Designing a Binder for a Helicobacter DNA-Repair Methyltransferase

The surface covered here is a shallow, mixed one: two helices, a stretch of strand and the loops between them, offering greasy side chains with positive charge close by and some exposed backbone. It belongs to methylated-DNA--protein-cysteine methyltransferase from Helicobacter, a protein that repairs alkylated DNA by moving the alkyl group onto one of its own cysteines. The binder is a 65-residue helical miniprotein.

Target sequence: MQGGVYTLQWDKDFLHFGIYEQNGYITRIEYNPNPLALAESQKTPLSNECANELQGYFAGELCSFNVPILPQGSAFELRVWRALCEIPYGEVKSYKDIAKAINAPRASRAVGNANHHNPLMILIPCHRVVHSNGTLGGYALGLEFKAKLLGLEQRFATKRR

Starting binder sequence: MIERFLRRAARSADELSDEQLEFLLLQFRRIAAGTSDEPIRPFAARVEAEARDEFREFLRRWAAR

The predicted pose of the binder on its target:
């Protein structure tokens, strides 16, 4: 598995991401990767492309990702993550909506678990899944981060028409 | 971009699970929506299971080239 650690800018903040590829696909994105990952950083043309797209996303300039991705996981996880990728930029779905979309309508908690195990944050938009009552639910990086991602998308979705 | 995607996917066509193929097919359809390439359009409006099975066979043929 090859990849590198990138410093990206979101407004006035700097964020650190590990972006990794395998077999020509982006397979993992890590927020605040450990110091060992920094020492072993081996940036590739593909991980550079992914970093560039993420930078565009944080700037509100990119609404969909073009880099090839192939996450690894269980059959159920892959079904969930695929359904997440169909949620349009600036929109949200409920855990129940996703469970229904994958023909497992009683599996809302399992959808939440699959979201928690998402190896490609942002590229697979698990932040776009909320409770049916509009509350945020959970997010691997905390609810403040999730709310900021949703706020970013809401802001720029109205500008794109 | 489509040829690069297909070349990459074709390398592992026999090793991909059904769910991995459906994941790649989603990406393929998005790339195809931005092109007028006739050989690619048949996958865009298909029932997903049928399109997945046809996509696997298409990738196998591509890998044999």
């Amino acid at each position: 598995m090859q990849g590198g650690v990138y410093t990206l800018q979101w407004d006035k903040d700097f964020l650190h991401f590990g972006i990794y590829e395998q077999n020509g696909y982006i397979t993992r994105i890590e927020y605040n990767p450990n110091p060992l990952a920094l020492a072993e950083s081996q940036k590739t043309p593909l991980s550079n492309e992914c970093a560039n797209e993420l930078q565009g996303y944080f700037a509100g300039e990119l609404c969909s990702f073009n880099v090839p991705i192939l996450p690894q996981g269980s059959a159920f996880e892959l079904r969930v993550w695929r359904a997440l990728c169909e949620i349009p930029y600036g929109e949200v779905k409920s855990y129940k909506d996703i469970a229904k979309a994958i023909n497992a309508p009683r599996a809302s908690r399992a959808v939440g678990n699959a979201n928690h195990h998402n190896p490609l944050m942002i590229l697979i938009p698990c932040h776009r899944v909320v409770h049916s009552n509009g509350t945020l639910g959970g997010y691997a990086l905390g609810l403040e981060f999730k709310a900021k991602l949703l706020g970013l998308e809401q802001r720029f979705a109205t500008k794109r028409r | 971009m489509i040829e690069r995607f297909l070349r990459r996917a074709a390398r592992s066509a026999d090793e991909l699970s059904d769910e991995q193929l459906e994941f790649l097919l989603l990406q393929f359809r998005r790339i195809a929506a931005g092109t007028s390439d006739e050989p690619i359009r048949p996958f865009a409006a298909r029932v997903e299971a049928e399109a997945r099975d046809e996509f696997r066979e298409f990738l196998r043929r591509w890998a044999a080239r």

On the target, the nonpolar part of the site comes from I69, L70 and P71 in a loop, A75, L78, W81 and C85 on a helix, and I124 in another loop. R79 and R82 add positive charge to that helix. To one side lie Y25, on a strand, and its loop neighbor G24.

The binder meets this surface mostly with its second helix. F23 sits at the center, against target residues I69, P71, W81, R82, C85 and I124. Around it, E19 lies against A75, L78 and R79, Q20 against L70, L24 against Y25 and L70, and L26 against E86. The Q27 side chain hydrogen-bonds to the backbone of I69, and the R30 side chain to the backbone of C85. On the first helix, R8 reaches G24, Y25 and P68, while the backbone of A9 hydrogen-bonds to Y25. In a later loop, E48 forms a salt bridge with R82.

The structures are computed models, and whether a replacement helps, harms or leaves binding unchanged is likewise a computed judgment, not a measurement. Each round changes the baseline, the best design up to that point.

1. The first round pairs two replacements on helix 2, E19Q and L24K. Together in the binder, they are predicted to weaken binding to the target by a large margin, and the baseline stays as it was. In the baseline, E19 touches A75, L78 and R79, and L24 touches Y25 and L70. With both changed, the model no longer settles on a trustworthy placement of the binder. Lysine puts a charge where leucine met a largely nonpolar patch, which may contribute, but the pair cannot be separated.

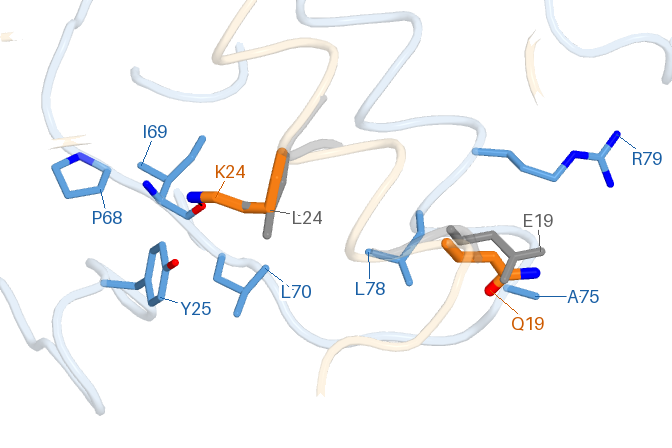
Close-up of E19Q and L24K, with the old side chains in gray, the new ones in orange and target residues Y25, P68, I69, L70, A75, L78 and R79 in blue. Only one of the repeated predictions is pictured each time, with dashes for its possible hydrogen bonds; the text goes by what most predictions agree on, which may be fewer bonds.

2. The next replacement is Q20W, also on helix 2. Set against the baseline, it is predicted to underperform by a wide margin, so it is not kept. Q20 rests against L70 of the target, and the tryptophan variant has no reliable modelled placement there. Tryptophan is much larger than glutamine, so a likely reason is that this spot lacks room for the added bulk.

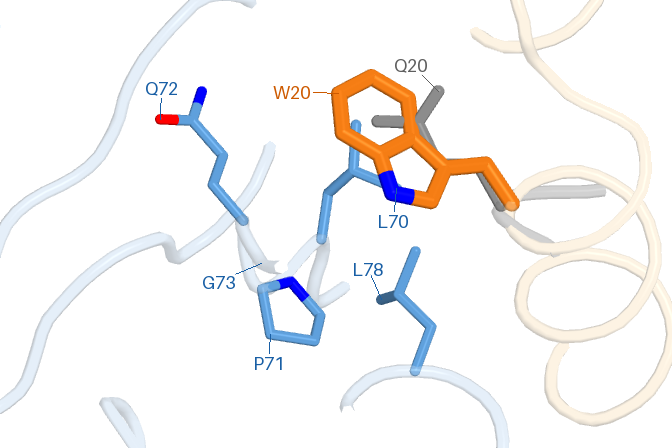
Close-up of Q20W beside target residues L70, P71, Q72, G73 and L78.

3. This round returns to position 19 with E19L alone. Engineered into the baseline, it is predicted to loosen binding to the target, and the baseline is retained. The new leucine still lies against A75 and L78 but loses R79, while L26 of the binder picks up a contact with R82. The probable cost is the loss of a negative charge near the positively charged R79, which leucine cannot replace.

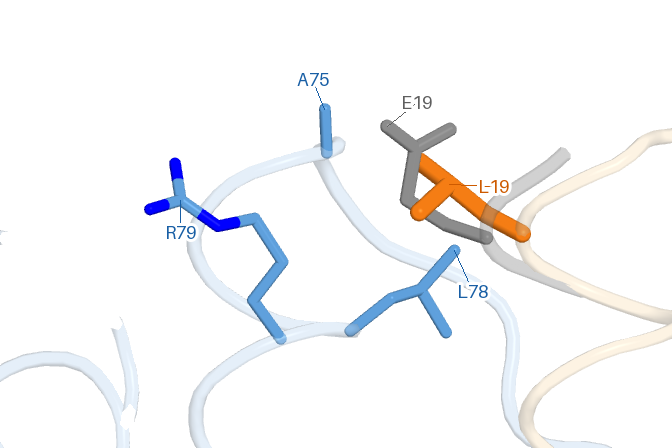
Close-up of E19L beside target residues A75, L78 and R79.

4. The replacement is A45E, on the binder's third helix. With it, the binder is predicted to hold the target about as firmly as before, and the baseline does not change. Neither the alanine nor the glutamate has a steady contact with the target. That distance is probably why even a change from a small, neutral side chain to a charged one matters so little.

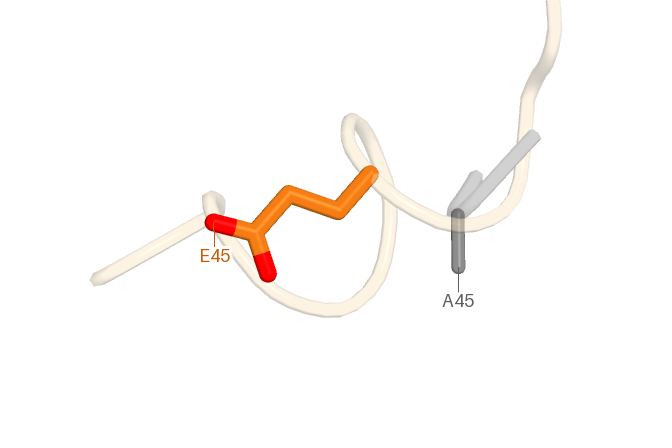
Close-up of A45E, with the old binder laid onto the new pose and no target residue close enough to be drawn.

5. F23Y alters the residue at the center of helix 2. Regarding the target, the variant is predicted to be a far worse binder than the baseline, which therefore stands. F23 lies among I69, P71, W81, R82, C85 and I124. Tyrosine keeps the aromatic ring and adds a hydroxyl group, yet the model finds no dependable placement. The inference is that this mostly nonpolar pocket tolerates the extra polar group poorly.

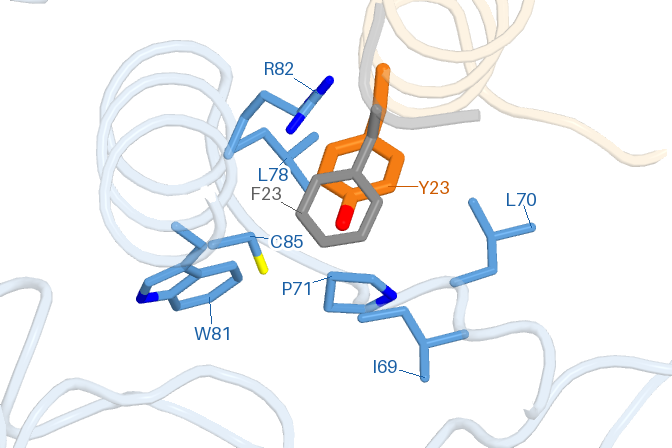
Close-up of F23Y beside target residues I69, L70, P71, L78, W81, R82 and C85.

6. The same position now receives F23E. In the binder, this replacement is predicted to weaken binding to the target greatly, and it is set aside. The aromatic side chain that met I69, P71, W81, R82, C85 and I124 is gone, and the binder again has no well-defined modelled placement. Glutamate is charged and has no ring. Although R82 is nearby, its positive charge does not appear to make up for losing the nonpolar contact.

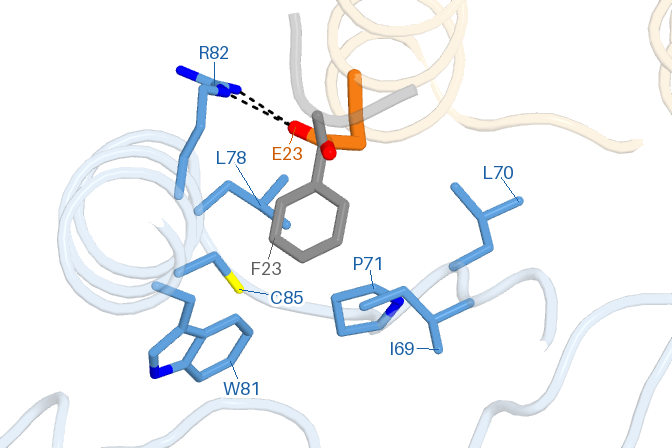
Close-up of F23E beside target residues I69, L70, P71, L78, W81, R82 and C85.

7. Q27L lies one turn further along helix 2. Against the baseline it is predicted to underperform, and it is not carried forward. Leucine still touches I69 but cannot make the hydrogen bond that the glutamine side chain gives to that residue's backbone. Elsewhere in the binder, L26 gains R82 and R30 gains packing against C85. The lost hydrogen bond is the likeliest cost, and those gains do not seem to repay it.

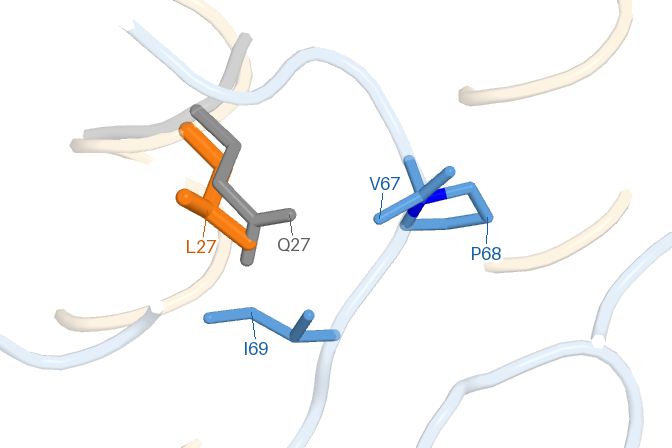
Close-up of Q27L beside target residues V67, P68 and I69.

8. F23W tries the largest aromatic side chain at the central position. Engineered into the baseline, it is predicted to loosen binding to the target severely, leaving the baseline in place. F23 fits among I69, P71, W81, R82, C85 and I124, whereas the tryptophan variant yields no placement the model can support. Tryptophan is aromatic and largely nonpolar, so its greater size is the more likely problem.

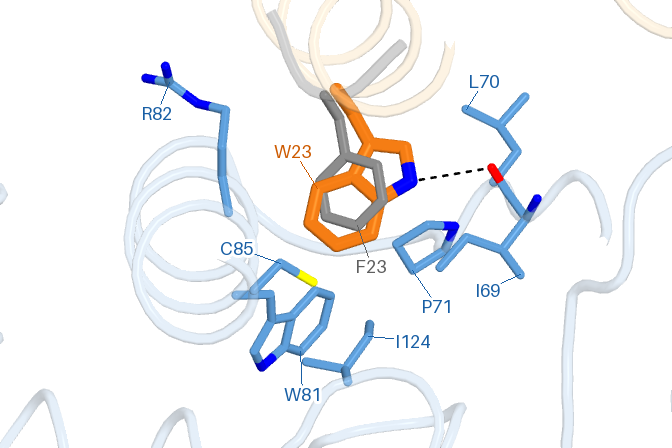
Close-up of F23W beside target residues I69, L70, P71, W81, R82, C85 and I124.

9. Attention moves to helix 1 with R8T. With this replacement, the binder is predicted to hold the target more firmly, and R8T becomes part of the baseline. The arginine side chain had hydrogen-bonded to the backbone of G24 and touched G24, Y25 and P68. The shorter, uncharged threonine keeps only G24 and Y25. The listed contacts therefore do not explain the gain; they show only that the arginine's extra reach is not needed.

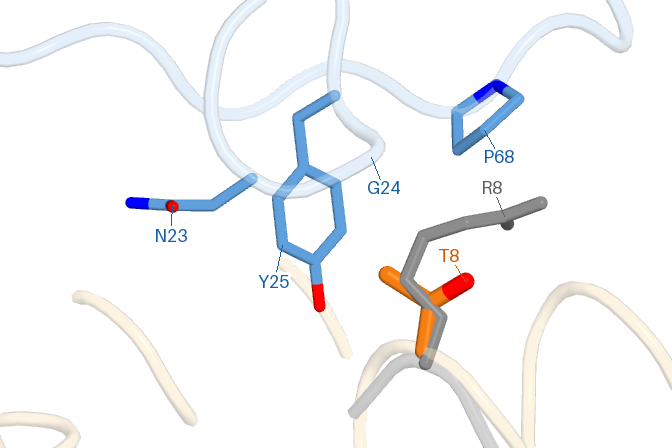
Close-up of R8T beside target residues N23, G24, Y25 and P68.

10. Q27E is made in the baseline that now carries T8. Regarding the target, this variant is predicted to be a worse binder than the baseline, and it is dropped. Glutamate is close to glutamine in size but negatively charged, and it keeps neither the hydrogen bond to the backbone of I69 nor the packing there. Nearby, the backbone hydrogen bond from E22 to R82 also disappears, F5 leaves P68, and L26 exchanges C85 for R82. The added charge is a plausible cause.

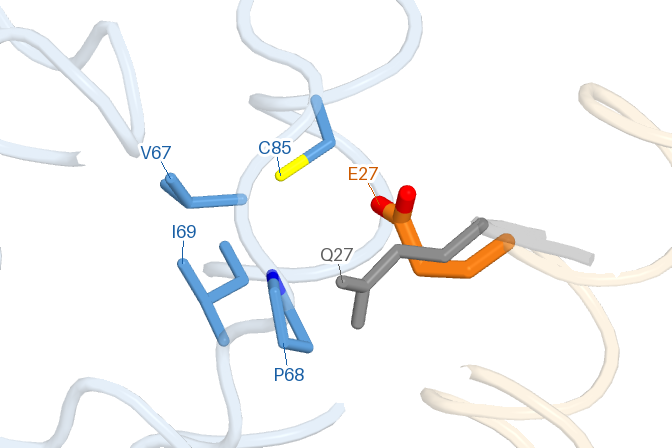
Close-up of Q27E beside target residues V67, P68, I69 and C85.

11. E15R reverses a charge on helix 1. In the binder, it is predicted to leave binding to the target about as it is, so the baseline is unchanged. Neither side chain has a steady contact with the target. As at position 45, a large chemical change seems to matter little where the residue does not reach the partner.

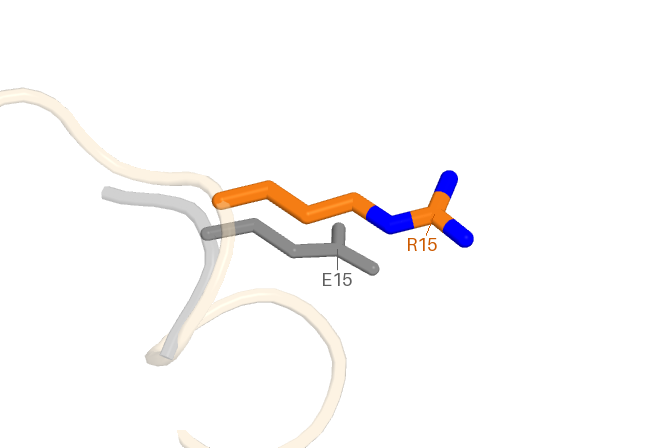
Close-up of E15R, with no target residue close enough to be drawn.

12. R30K exchanges one positively charged side chain for another on helix 2. Against the baseline, it is predicted to come out about even, and the arginine remains. Lysine preserves the side-chain hydrogen bond to the backbone of C85, while E19 gains contact with R79. Retaining both the charge and the hydrogen bond probably accounts for the close match.

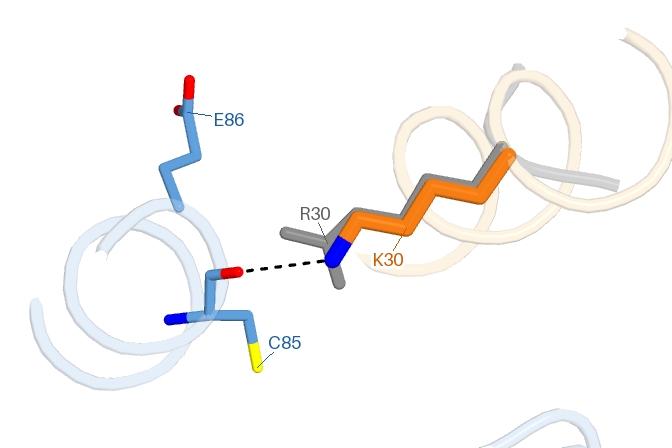
Close-up of R30K beside target residues C85 and E86.

13. Two conservative replacements come together here: I2V on helix 1 and E50D in a loop. Engineered into the baseline, the pair is predicted to tighten binding to the target, and both are carried forward. Neither position has a steady target contact before or after. The recorded change is elsewhere, where E19 gains R79. How these distant replacements would produce the gain is unclear, as is the share belonging to each.

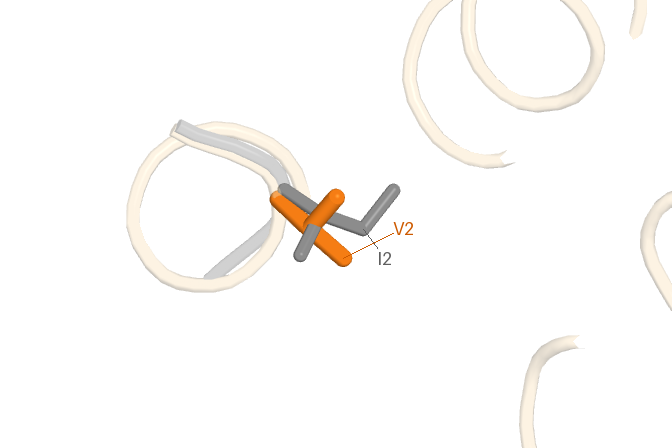
Close-up of I2V, with no target residue close enough to be drawn.

14. F23D and L26Y are introduced together on helix 2. With them, the binder is predicted to hold the target much less firmly, and neither is kept. The baseline has F23 in its usual pocket and L26 against R82, C85 and E86; the double variant has no convincing modelled placement. A charged aspartate in place of phenylalanine is a likely contributor, but L26Y was not tested alone, so its effect remains unknown.

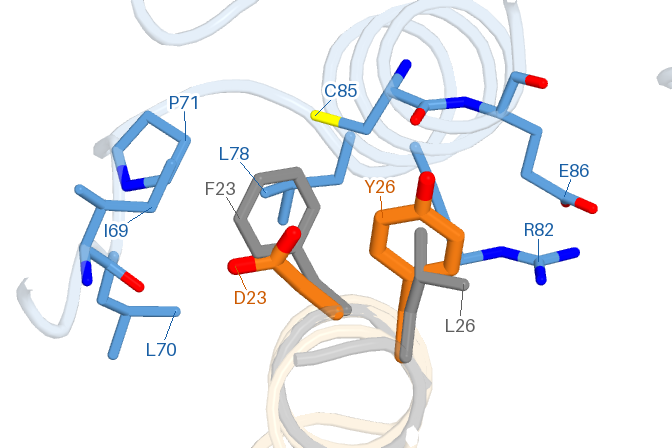
Close-up of F23D and L26Y, with the variant laid onto the earlier design's pose and target residues I69, L70, P71, L78, R82, C85 and E86 shown.

15. R52A removes a long, charged side chain from helix 4. Regarding the target, the variant is predicted to be a better binder than the baseline, and A52 is carried forward. Position 52 touches nothing on the target in either form. The backbone of A49 gains a hydrogen bond to R82, while R11 loses its side-chain hydrogen bond to the backbone of N23 and E19 loses R79. With contacts both won and lost, the cause of the gain stays open.

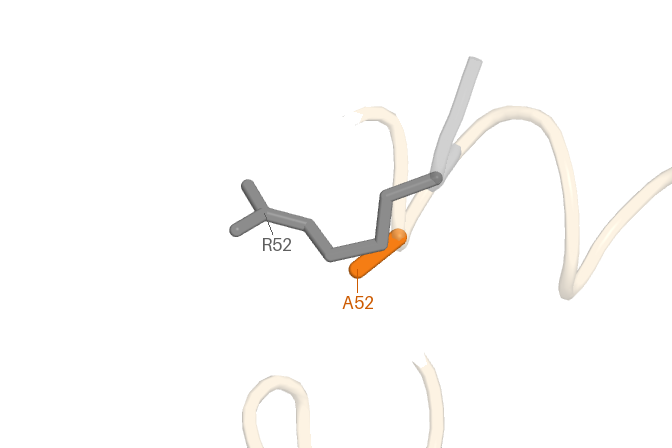
Close-up of R52A, with no target residue close enough to be drawn.

16. L24V trims a nonpolar side chain on helix 2. In the binder, it is predicted to leave binding to the target about as it is, and the leucine stays. Valine keeps Y25 but loses L70, which L16 of the binder now touches. S12 gains a hydrogen bond to Y25 as the backbone one from A9 disappears. These exchanges may offset one another, which would fit the small effect of trimming the side chain.

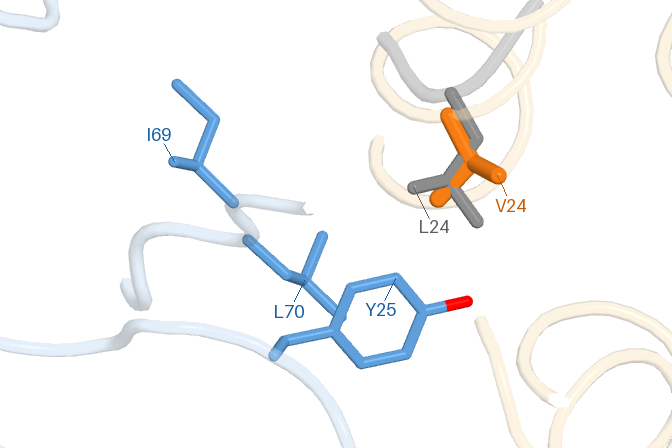
Close-up of L24V beside target residues Y25, I69 and L70.

The overall best is the baseline after R52A, carrying I2V, R8T, E50D and R52A. It is predicted to bind far better than the starting design.

Final binder sequence: MVERFLRTAARSADELSDEQLEFLLLQFRRIAAGTSDEPIRPFAARVEADAADEFREFLRRWAAR

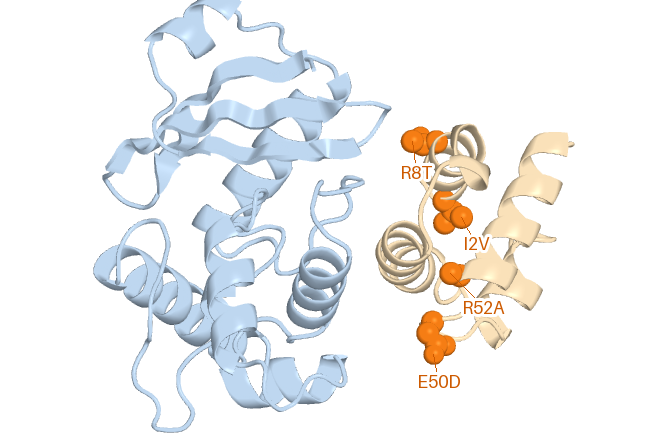
The whole final complex, with the target in pale blue, the binder in pale orange and the side chains that differ from the start as orange spheres.

What this target wants from a binder, as far as the predictions show, is a helix with a phenylalanine at its center. Position 23 should fill the pocket formed by I69, P71, W81, R82, C85 and I124. Tyrosine, tryptophan and glutamate each fare far worse there, and aspartate fails in company with L26Y. The predictions favor an aromatic side chain of just this size, with neither added polarity nor charge.

Around that center, the needs differ. Position 27 favors glutamine, whose side chain hydrogen-bonds to the backbone of I69; leucine and glutamate both lose that bond and are predicted to bind worse. Position 30 favors a positively charged side chain that can reach the backbone of C85, and arginine and lysine serve about equally. Position 20 favors glutamine over bulky tryptophan beside L70. Position 24 accepts leucine or valine near Y25; lysine is doubtful, having been tried only alongside E19Q. At position 19, glutamate is favored over leucine, perhaps for its charge near R79, although the final model shows no direct contact between them.

At the edge, position 8 favors threonine over arginine beside G24 and Y25, for reasons the contacts leave open. Away from the interface, positions 15 and 45 tolerate large changes in charge, but distance does not guarantee neutrality: R52A is predicted to help, as are I2V and E50D as a pair. The advice the predictions favor is to protect the phenylalanine and the hydrogen bonds to exposed backbone, to avoid bulk or charge in the central pocket, and to explore replacements beyond the contact surface too.